Biochemist: The target is an Rpn family recombination-promoting nuclease/putative transposase from Sporosarcina.

Target sequence: MKDEHLQDAFTSWVDMSRDSQGLLAYNARLKEVLDEEAFINEAKLREEAANLKLEAKKDQWIKQGVEQTARRLLKMKMDEKAVAEGTGLTIERVKEIKKEMNL

Starting binder: MSSSTEKAIIKFVKESYQLLTELIDEVIDDDDGDDDEAVEKQIFEAFLRKQNKIIDALQDESSS

Here is the predicted structure of the unmutated complex.
């Protein structure tokens, strides 16, 4: 039952990601949904986020995210070159991750 | 996994991270200097969760 809704969401995601205006609309909606749950915490955490290293932390999040995605793709047995292409990681880094997973 | 499914997943992953990178840069630039890192982290984590769900859906379609 939910599989059909997931595929509808995927189709919407792919269609919107091709167009910069669609991308902005989707990201605004995503932020709106997340803001409803994190709204109260946002006020508290803005006080804590007075750190000039915020950009470095964002790089760390993206790096952790792409490496998590690379592990998932390797677990699906995708080609190392394809994984590197999709994640933006070097082929050397992808091979290193594959060794850590004993694949 | 079929070659068609593999290409679709790779294209989705590549495009989604390109969009995320641009979104994060624009959100931080619009925040007027005081970055609210916790909100951006929550947005990033929700992005990863949704990306994983879509990858799972693509894999399930290919596996069945």
């Amino acid at each position: 039952m939910k599989d059909e809704h997931l595929q509808d969401a995927f189709t919407s995601w792919v269609d919107m990601s091709r167009d910069s205006q669609g991308l902005l609309a989707y990201n605004a909606r995503l932020k709106e949904v997340l803001d409803e749950e994190a709204f109260i915490n946002e006020a508290k955490l803005r006080e804590e986020a007075a750190n000039l290293k915020l950009e470095a932390k964002k790089d760390q999040w993206i790096k952790q995210g792409v490496e998590q995605t690379a592990r998932r793709l390797l677990k699906m047995k995708m080609d190392e070159k394809a994984v590197a292409e999709g994640t933006g990681l070097t082929i050397e880094r992808v091979k290193e991750i594959k060794k850590e997973m004993n694949l | 996994m079929s070659s068609s499914t593999e290409k679709a997943i790779i294209k989705f992953v590549k495009e989604s991270y390109q969009l995320l990178t641009e979104l994060i840069d624009e959100v931080i630039d619009d925040d007027d200097g005081d970055d609210d890192e916790a909100v951006e982290k929550q947005i990033f984590e929700a992005f990863l969760r949704k990306q994983n769900k879509i990858i799972d859906a693509l894999q399930d379609e290919s596996s069945s």

Structural biologist: Every structure and effect on binding here is a computed prediction, not a measurement.

Biochemist: What do V13S and K50V do to the binder?

Structural biologist: Together they are predicted to be harmful. In the first helix, Val13 rests against target Thr69, while Lys50 in the second has no steady partner. Serine may weaken a nonpolar contact, but the variant cannot be placed reliably. The starting design stays.

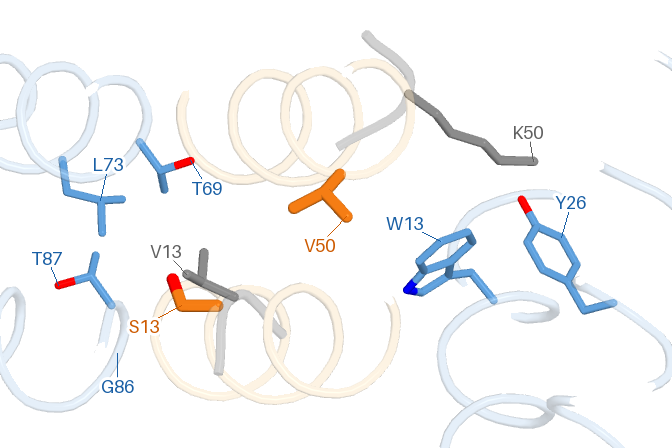
V13S and K50V on the earlier pose near target Thr69, Leu73 and Gly86, with old side chains gray, new ones orange and target residues blue. Throughout, dashed lines are the polar contacts of just the one model drawn; the text counts only contacts that most of the models share.

Biochemist: And M1K with Y17Q?

Structural biologist: This pair is predicted to be harmless, with no gain, and is not kept. Lysine loses Met1's packing on target Met76 and Met78. Tyr17 packs and hydrogen bonds with target Gly65, Val66 and Thr69, whereas glutamine touches only Val66. The binder shifts, perhaps compensating: its Val13 reaches target Leu73, and its Asp29 pairs with target Lys58.

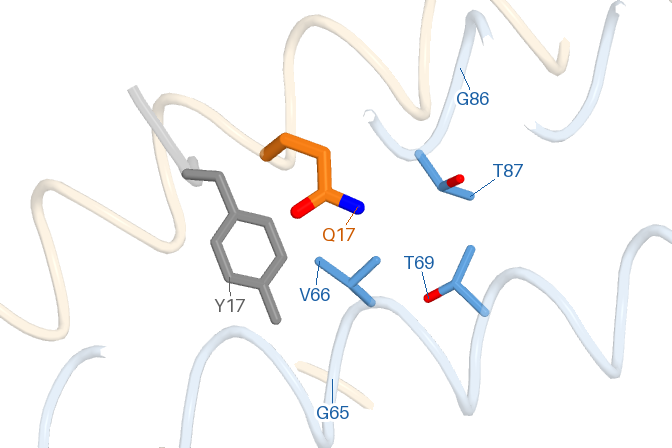
Y17Q beside target Gly65, Val66 and Thr69.

Biochemist: What about Y17F and I24L?

Structural biologist: They are predicted to be helpful and give the best design so far. Phe17 gives up tyrosine's hydrogen bonds but still covers target Gly65, Val66 and Thr69, suggesting that the hydroxyl is dispensable. In a shifted pose, Leu24 keeps isoleucine's contact with target Lys58 and adds Ile62. Either replacement could be responsible.

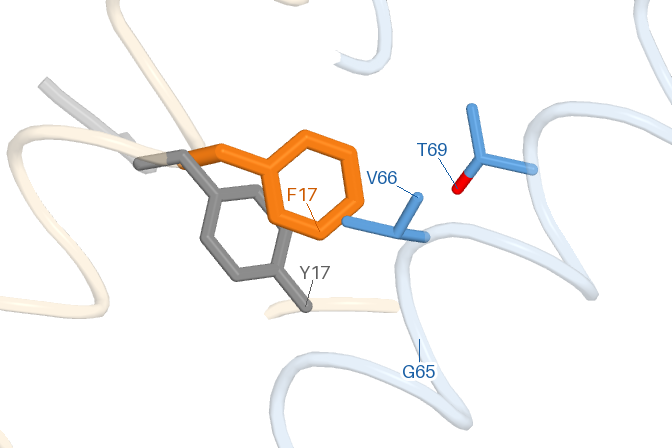
Y17F against target Gly65, Val66 and Thr69.

Biochemist: How do I10R and F44T compare with that?

Structural biologist: They are predicted to be very harmful. Binder Ile10 lies on target Met78, Ala82 and Glu85, and binder Phe44 on target Trp61, Gln64 and Gly65. Both hydrophobic side chains become polar, which may explain why no dependable pose emerges.

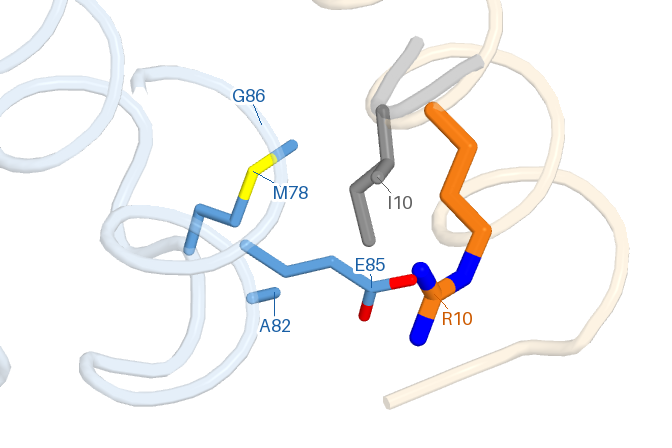
I10R on the earlier pose near target Met78, Ala82 and Glu85.

Biochemist: What happens with K11L and I55V?

Structural biologist: The prediction is harmless, but they are not carried forward. Binder position 11 has no steady contact either way. Ile55 touches target Leu73 and Met76; the shorter valine retains only Met76 as the pose shifts, so a little trimming seems tolerable.

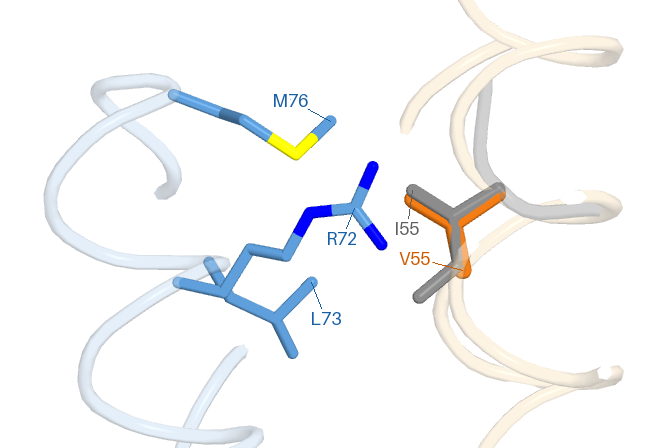
I55V near target Leu73 and Met76, with the old binder laid onto the new pose.

Biochemist: And K14R with Q51E?

Structural biologist: This step is predicted to be helpful, and both join the best design so far. Lys14 only grazes target Glu85 and Gly86, whereas arginine, with its broad charged tip, forms a salt bridge to Glu85. Glu51 keeps glutamine's hydrogen bond to target Thr69 and adds packing. The pose also shifts, bringing binder Leu20 onto target Ile62, and binder Thr21 and Asp25 onto target Lys58. The gain may have several sources.

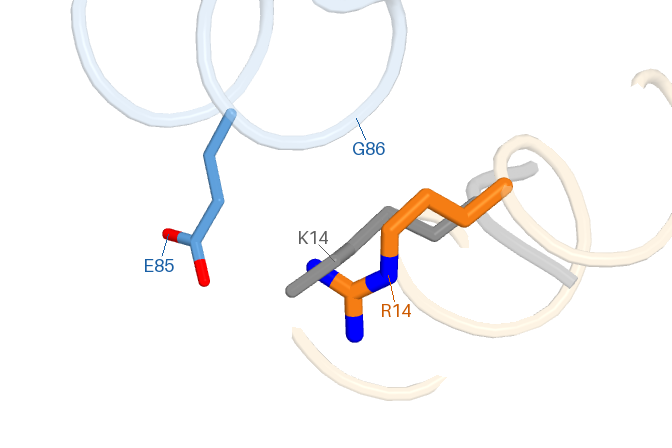
K14R beside target Glu85 and Gly86.

Biochemist: What comes of I55F and D56Q?

Structural biologist: They are predicted to be strongly harmful. Phe55 adds target Thr69 and Arg72 to isoleucine's contacts, but neutral Gln56 loses aspartate's salt bridge with Arg72. The binder moves, gaining some contacts while its Leu20 leaves target Ile62 and its Leu24 leaves target Trp61. The extra bulk, the lost charge or both could be costly.

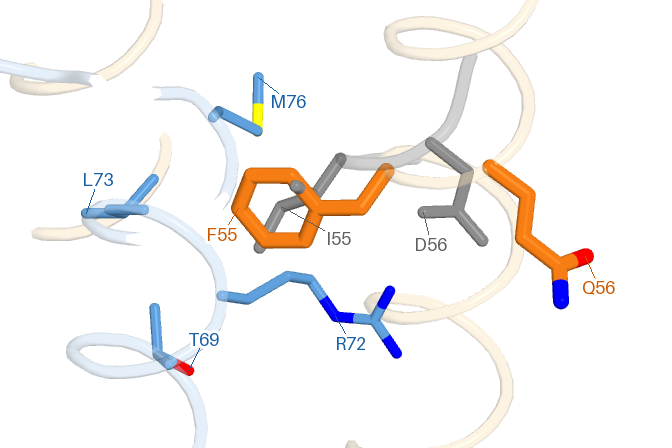
I55F and D56Q near target Thr69, Arg72, Leu73 and Met76, with the old binder laid onto the new pose.

Biochemist: How about D25Y and N52F?

Structural biologist: These are predicted to be very harmful, and the binder's placement becomes uncertain. Its Asp25 forms a salt bridge with target Lys58, and its Asn52 hydrogen bonds to target Arg72. Bulky, uncharged rings probably substitute poorly for these small polar partners.

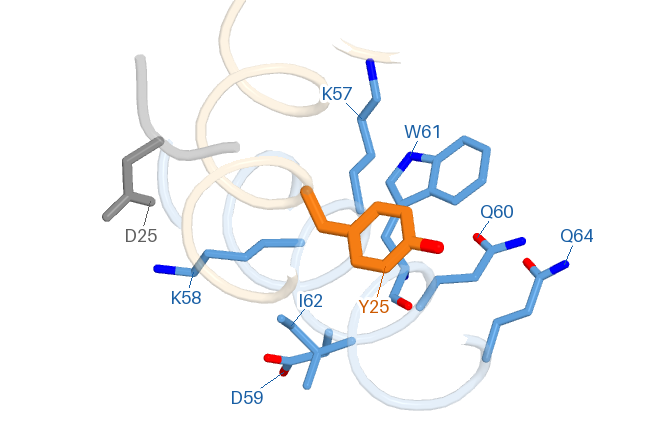
D25Y on the earlier pose near target Lys57, Lys58 and Trp61.

Biochemist: What do V13I and L24A do?

Structural biologist: They too are predicted to be very harmful, leaving no trustworthy pose. Binder Val13 fits against target Thr69, Gly86 and Thr87, where isoleucine might be crowded. Alanine may be too short to replace binder Leu24 against target Lys58 and Trp61.

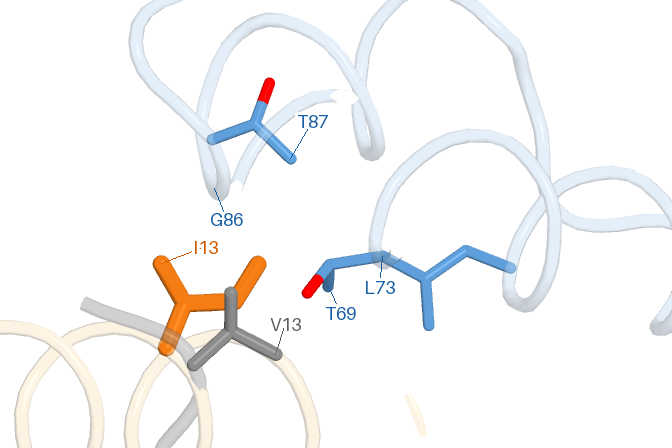
V13I among target Thr69, Leu73, Gly86 and Thr87.

Biochemist: And I10R paired with D35Q?

Structural biologist: The pair is predicted to be severely harmful, with no clear placement. Binder Asp35 sits in a loop without a steady partner, while Ile10 covers target Met78, Ala82, Glu85 and Gly86. A second setback with arginine suggests that this spot favors a nonpolar side chain, though I10R never appears alone.

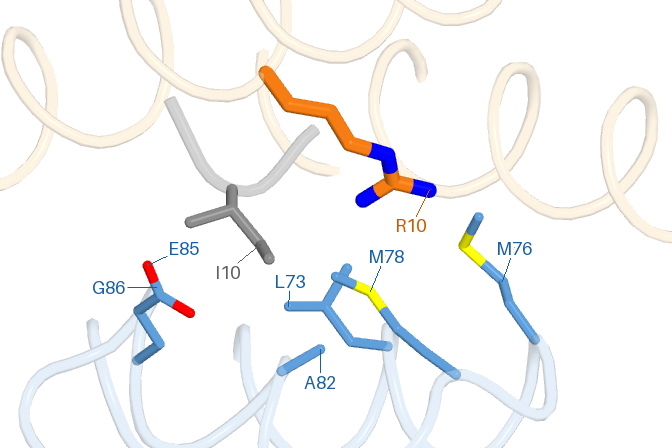
I10R on the earlier pose near target Met78, Ala82, Glu85 and Gly86.

Biochemist: What about E6Q and I43T?

Structural biologist: They are predicted to be helpful and enter the best design so far. Gln6 keeps glutamate's packing on target Met78 and its hydrogen bond to the Asp79 backbone, but loses Ala82. Binder Ile10 also leaves Met78, and position 43 has no steady contact before or after. These contacts don't explain the gain, although removing a negative charge near target Asp79 might help.

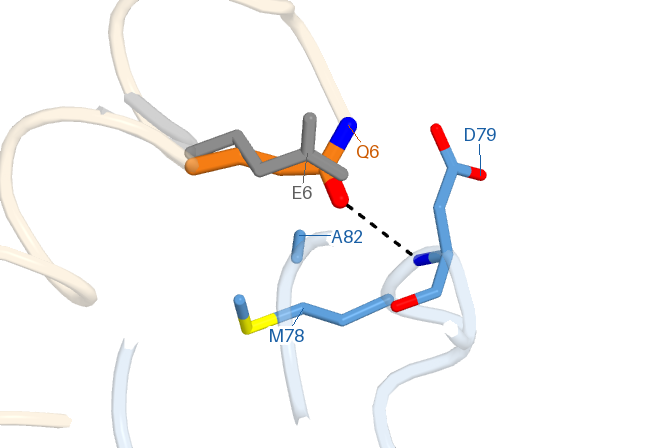
E6Q beside target Met78, Asp79 and Ala82.

Biochemist: How do F44V and N52D fare?

Structural biologist: They are predicted to be very harmful. Where Asn52 packs on target Arg72, aspartate makes a salt bridge. However, Val44 touches only target Trp61, losing phenylalanine's reach to Gln64 and Gly65. The binder shifts, and its Gln6, Leu20 and Leu24 each lose a contact. As with F44T, losing the ring is a plausible cause.

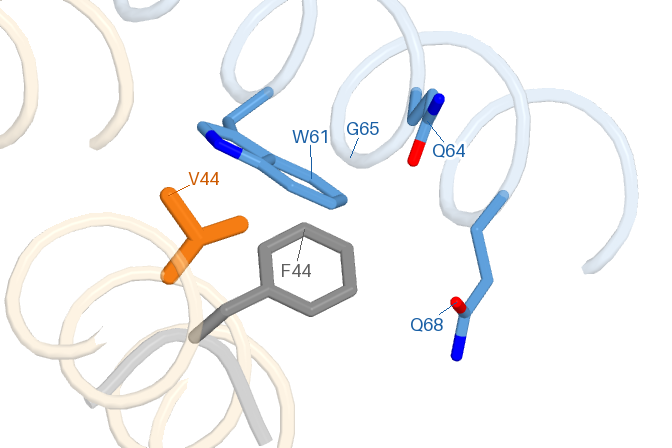
F44V near target Trp61, Gln64 and Gly65.

Biochemist: And F17M with D56Y?

Structural biologist: That combination is predicted to be strongly harmful and yields no reliable pose. It removes the binder's flat ring from target Gly65, Val66 and Thr69, along with the charge that pairs with target Arg72. Either loss could matter.

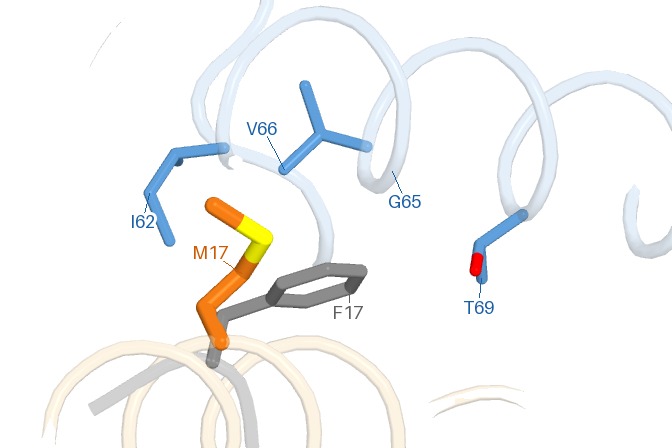
F17M on the earlier pose near target Gly65, Val66 and Thr69.

Biochemist: What happens with K7Q and E40M?

Structural biologist: They are predicted to be harmless, though no better, and are left behind. Binder position 7 has no steady partner either way. Glu40 makes a salt bridge to target Lys57 and a hydrogen bond to Trp61; methionine instead packs on both, plus Leu54 and Lys58. With other contacts also rearranging, packing seems to offset the lost polar bonds.

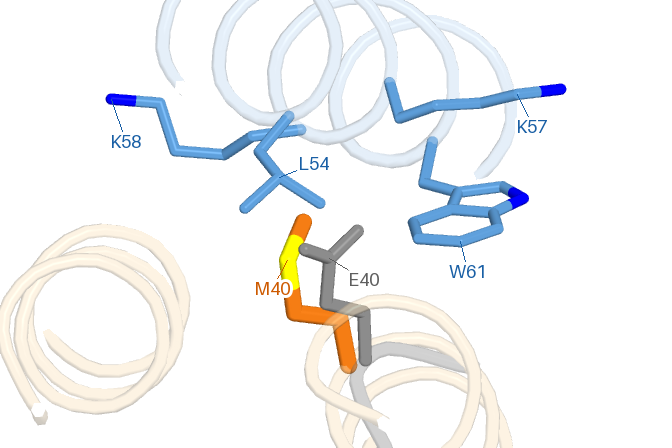
E40M near target Leu54, Lys57, Lys58 and Trp61, with the old binder laid onto the new pose.

Biochemist: What about L24F and E40N?

Structural biologist: These are predicted to be very harmful, with the pose left in doubt. Phenylalanine may overfill binder Leu24's place against target Lys58, Trp61 and Ile62. Asparagine at 40 offers neither glutamate's charge nor methionine's long nonpolar surface.

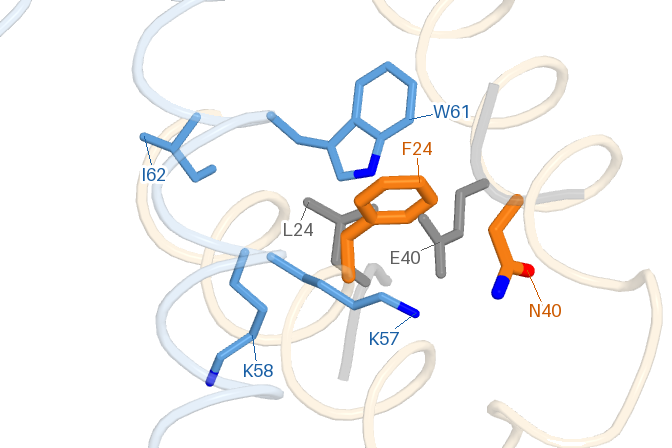
L24F and E40N on the earlier pose near target Lys57, Lys58, Trp61 and Ile62.

Biochemist: And Q6V with D56F?

Structural biologist: They are predicted to be severely harmful, and no convincing pose forms. Valine's side chain cannot make binder Gln6's hydrogen bond to target Asp79, nor can phenylalanine form a salt bridge with target Arg72. Every replacement of binder Asp56 has accompanied a large setback, although always alongside another change.

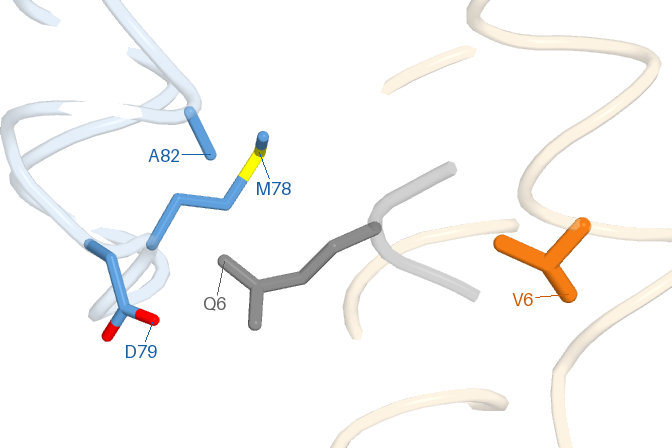
Q6V on the earlier pose near target Met78, Asp79 and Ala82.

Biochemist: How do Q6Y and F17M do?

Structural biologist: Again the prediction is very harmful, without a settled pose. Tyrosine may fit poorly where binder Gln6 meets target Met78 and Asp79. Methionine may cover target Gly65, Val66 and Thr69 less well than Phe17, but the earlier tolerance of glutamine there argues against a strict need for a ring.

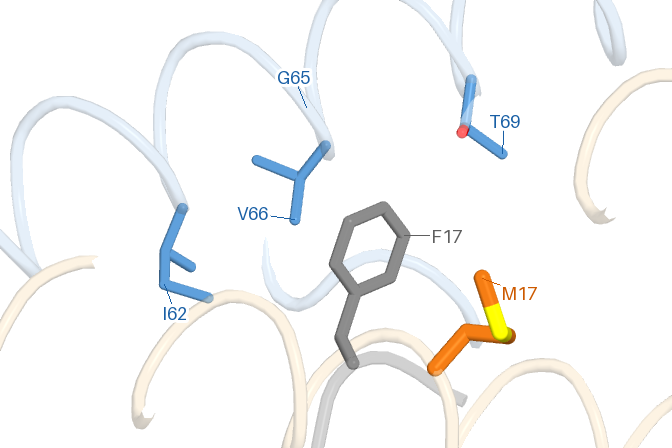
F17M on the earlier pose near target Ile62, Gly65, Val66 and Thr69.

Biochemist: What do L20I and E51A bring?

Structural biologist: They are predicted to be very harmful, leaving the placement uncertain. Isoleucine branches closer to the backbone and may disturb binder Leu20's fit on target Ile62. Alanine removes binder Glu51's hydrogen bond to target Thr69 and most of its packing surface.

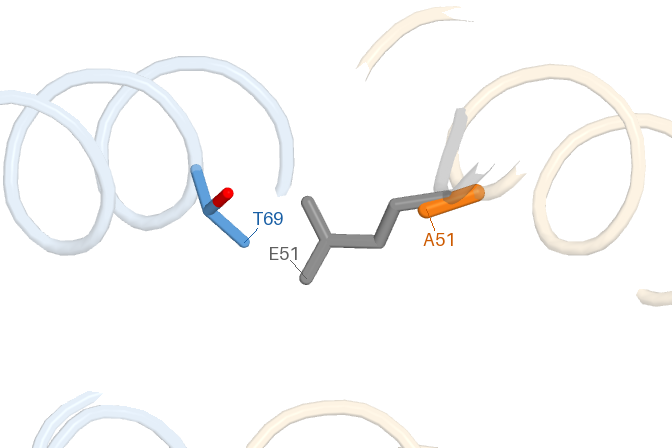
E51A on the earlier pose beside target Thr69.

Biochemist: Which design is best overall?

Structural biologist: The one carrying E6Q, K14R, Y17F, I24L, I43T and Q51E. It is predicted to bind far better than the start, with a confidently modelled interface.

Final binder: MSSSTQKAIIKFVRESFQLLTELLDEVIDDDDGDDDEAVEKQTFEAFLRKENKIIDALQDESSS

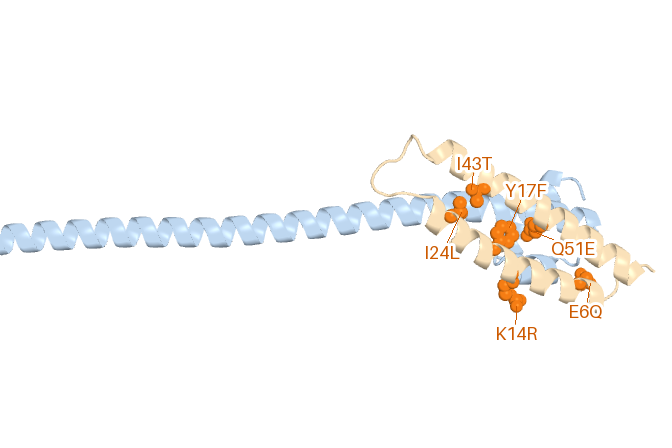
The final complex, with the target pale blue, the binder pale orange and side chains that differ from the start as orange spheres.

Biochemist: So what does this target want from a binder?

Structural biologist: With the caution that replacements come in pairs, the predictions favor well-fitted nonpolar side chains along the target's helices. Binder Phe17 and Phe44 cover the stretch around target Gly65, Leu20 and Leu24 meet target Ile62, Ile10 and Val13 lie by target Gly86, and Ile55 touches target Leu73 and Met76.

Around these, they favor polar partners: binder Arg14 for target Glu85, Asp25 for target Lys58, Asp56 for target Arg72, Glu51 for target Thr69, and Gln6 for the target's Asp79 backbone. Binder position 40 accepts glutamate or methionine. The predictions disfavor arginine at 10, small side chains at 44, marked size changes at 24, departures from valine at 13, and bulky rings in place of the polar partners.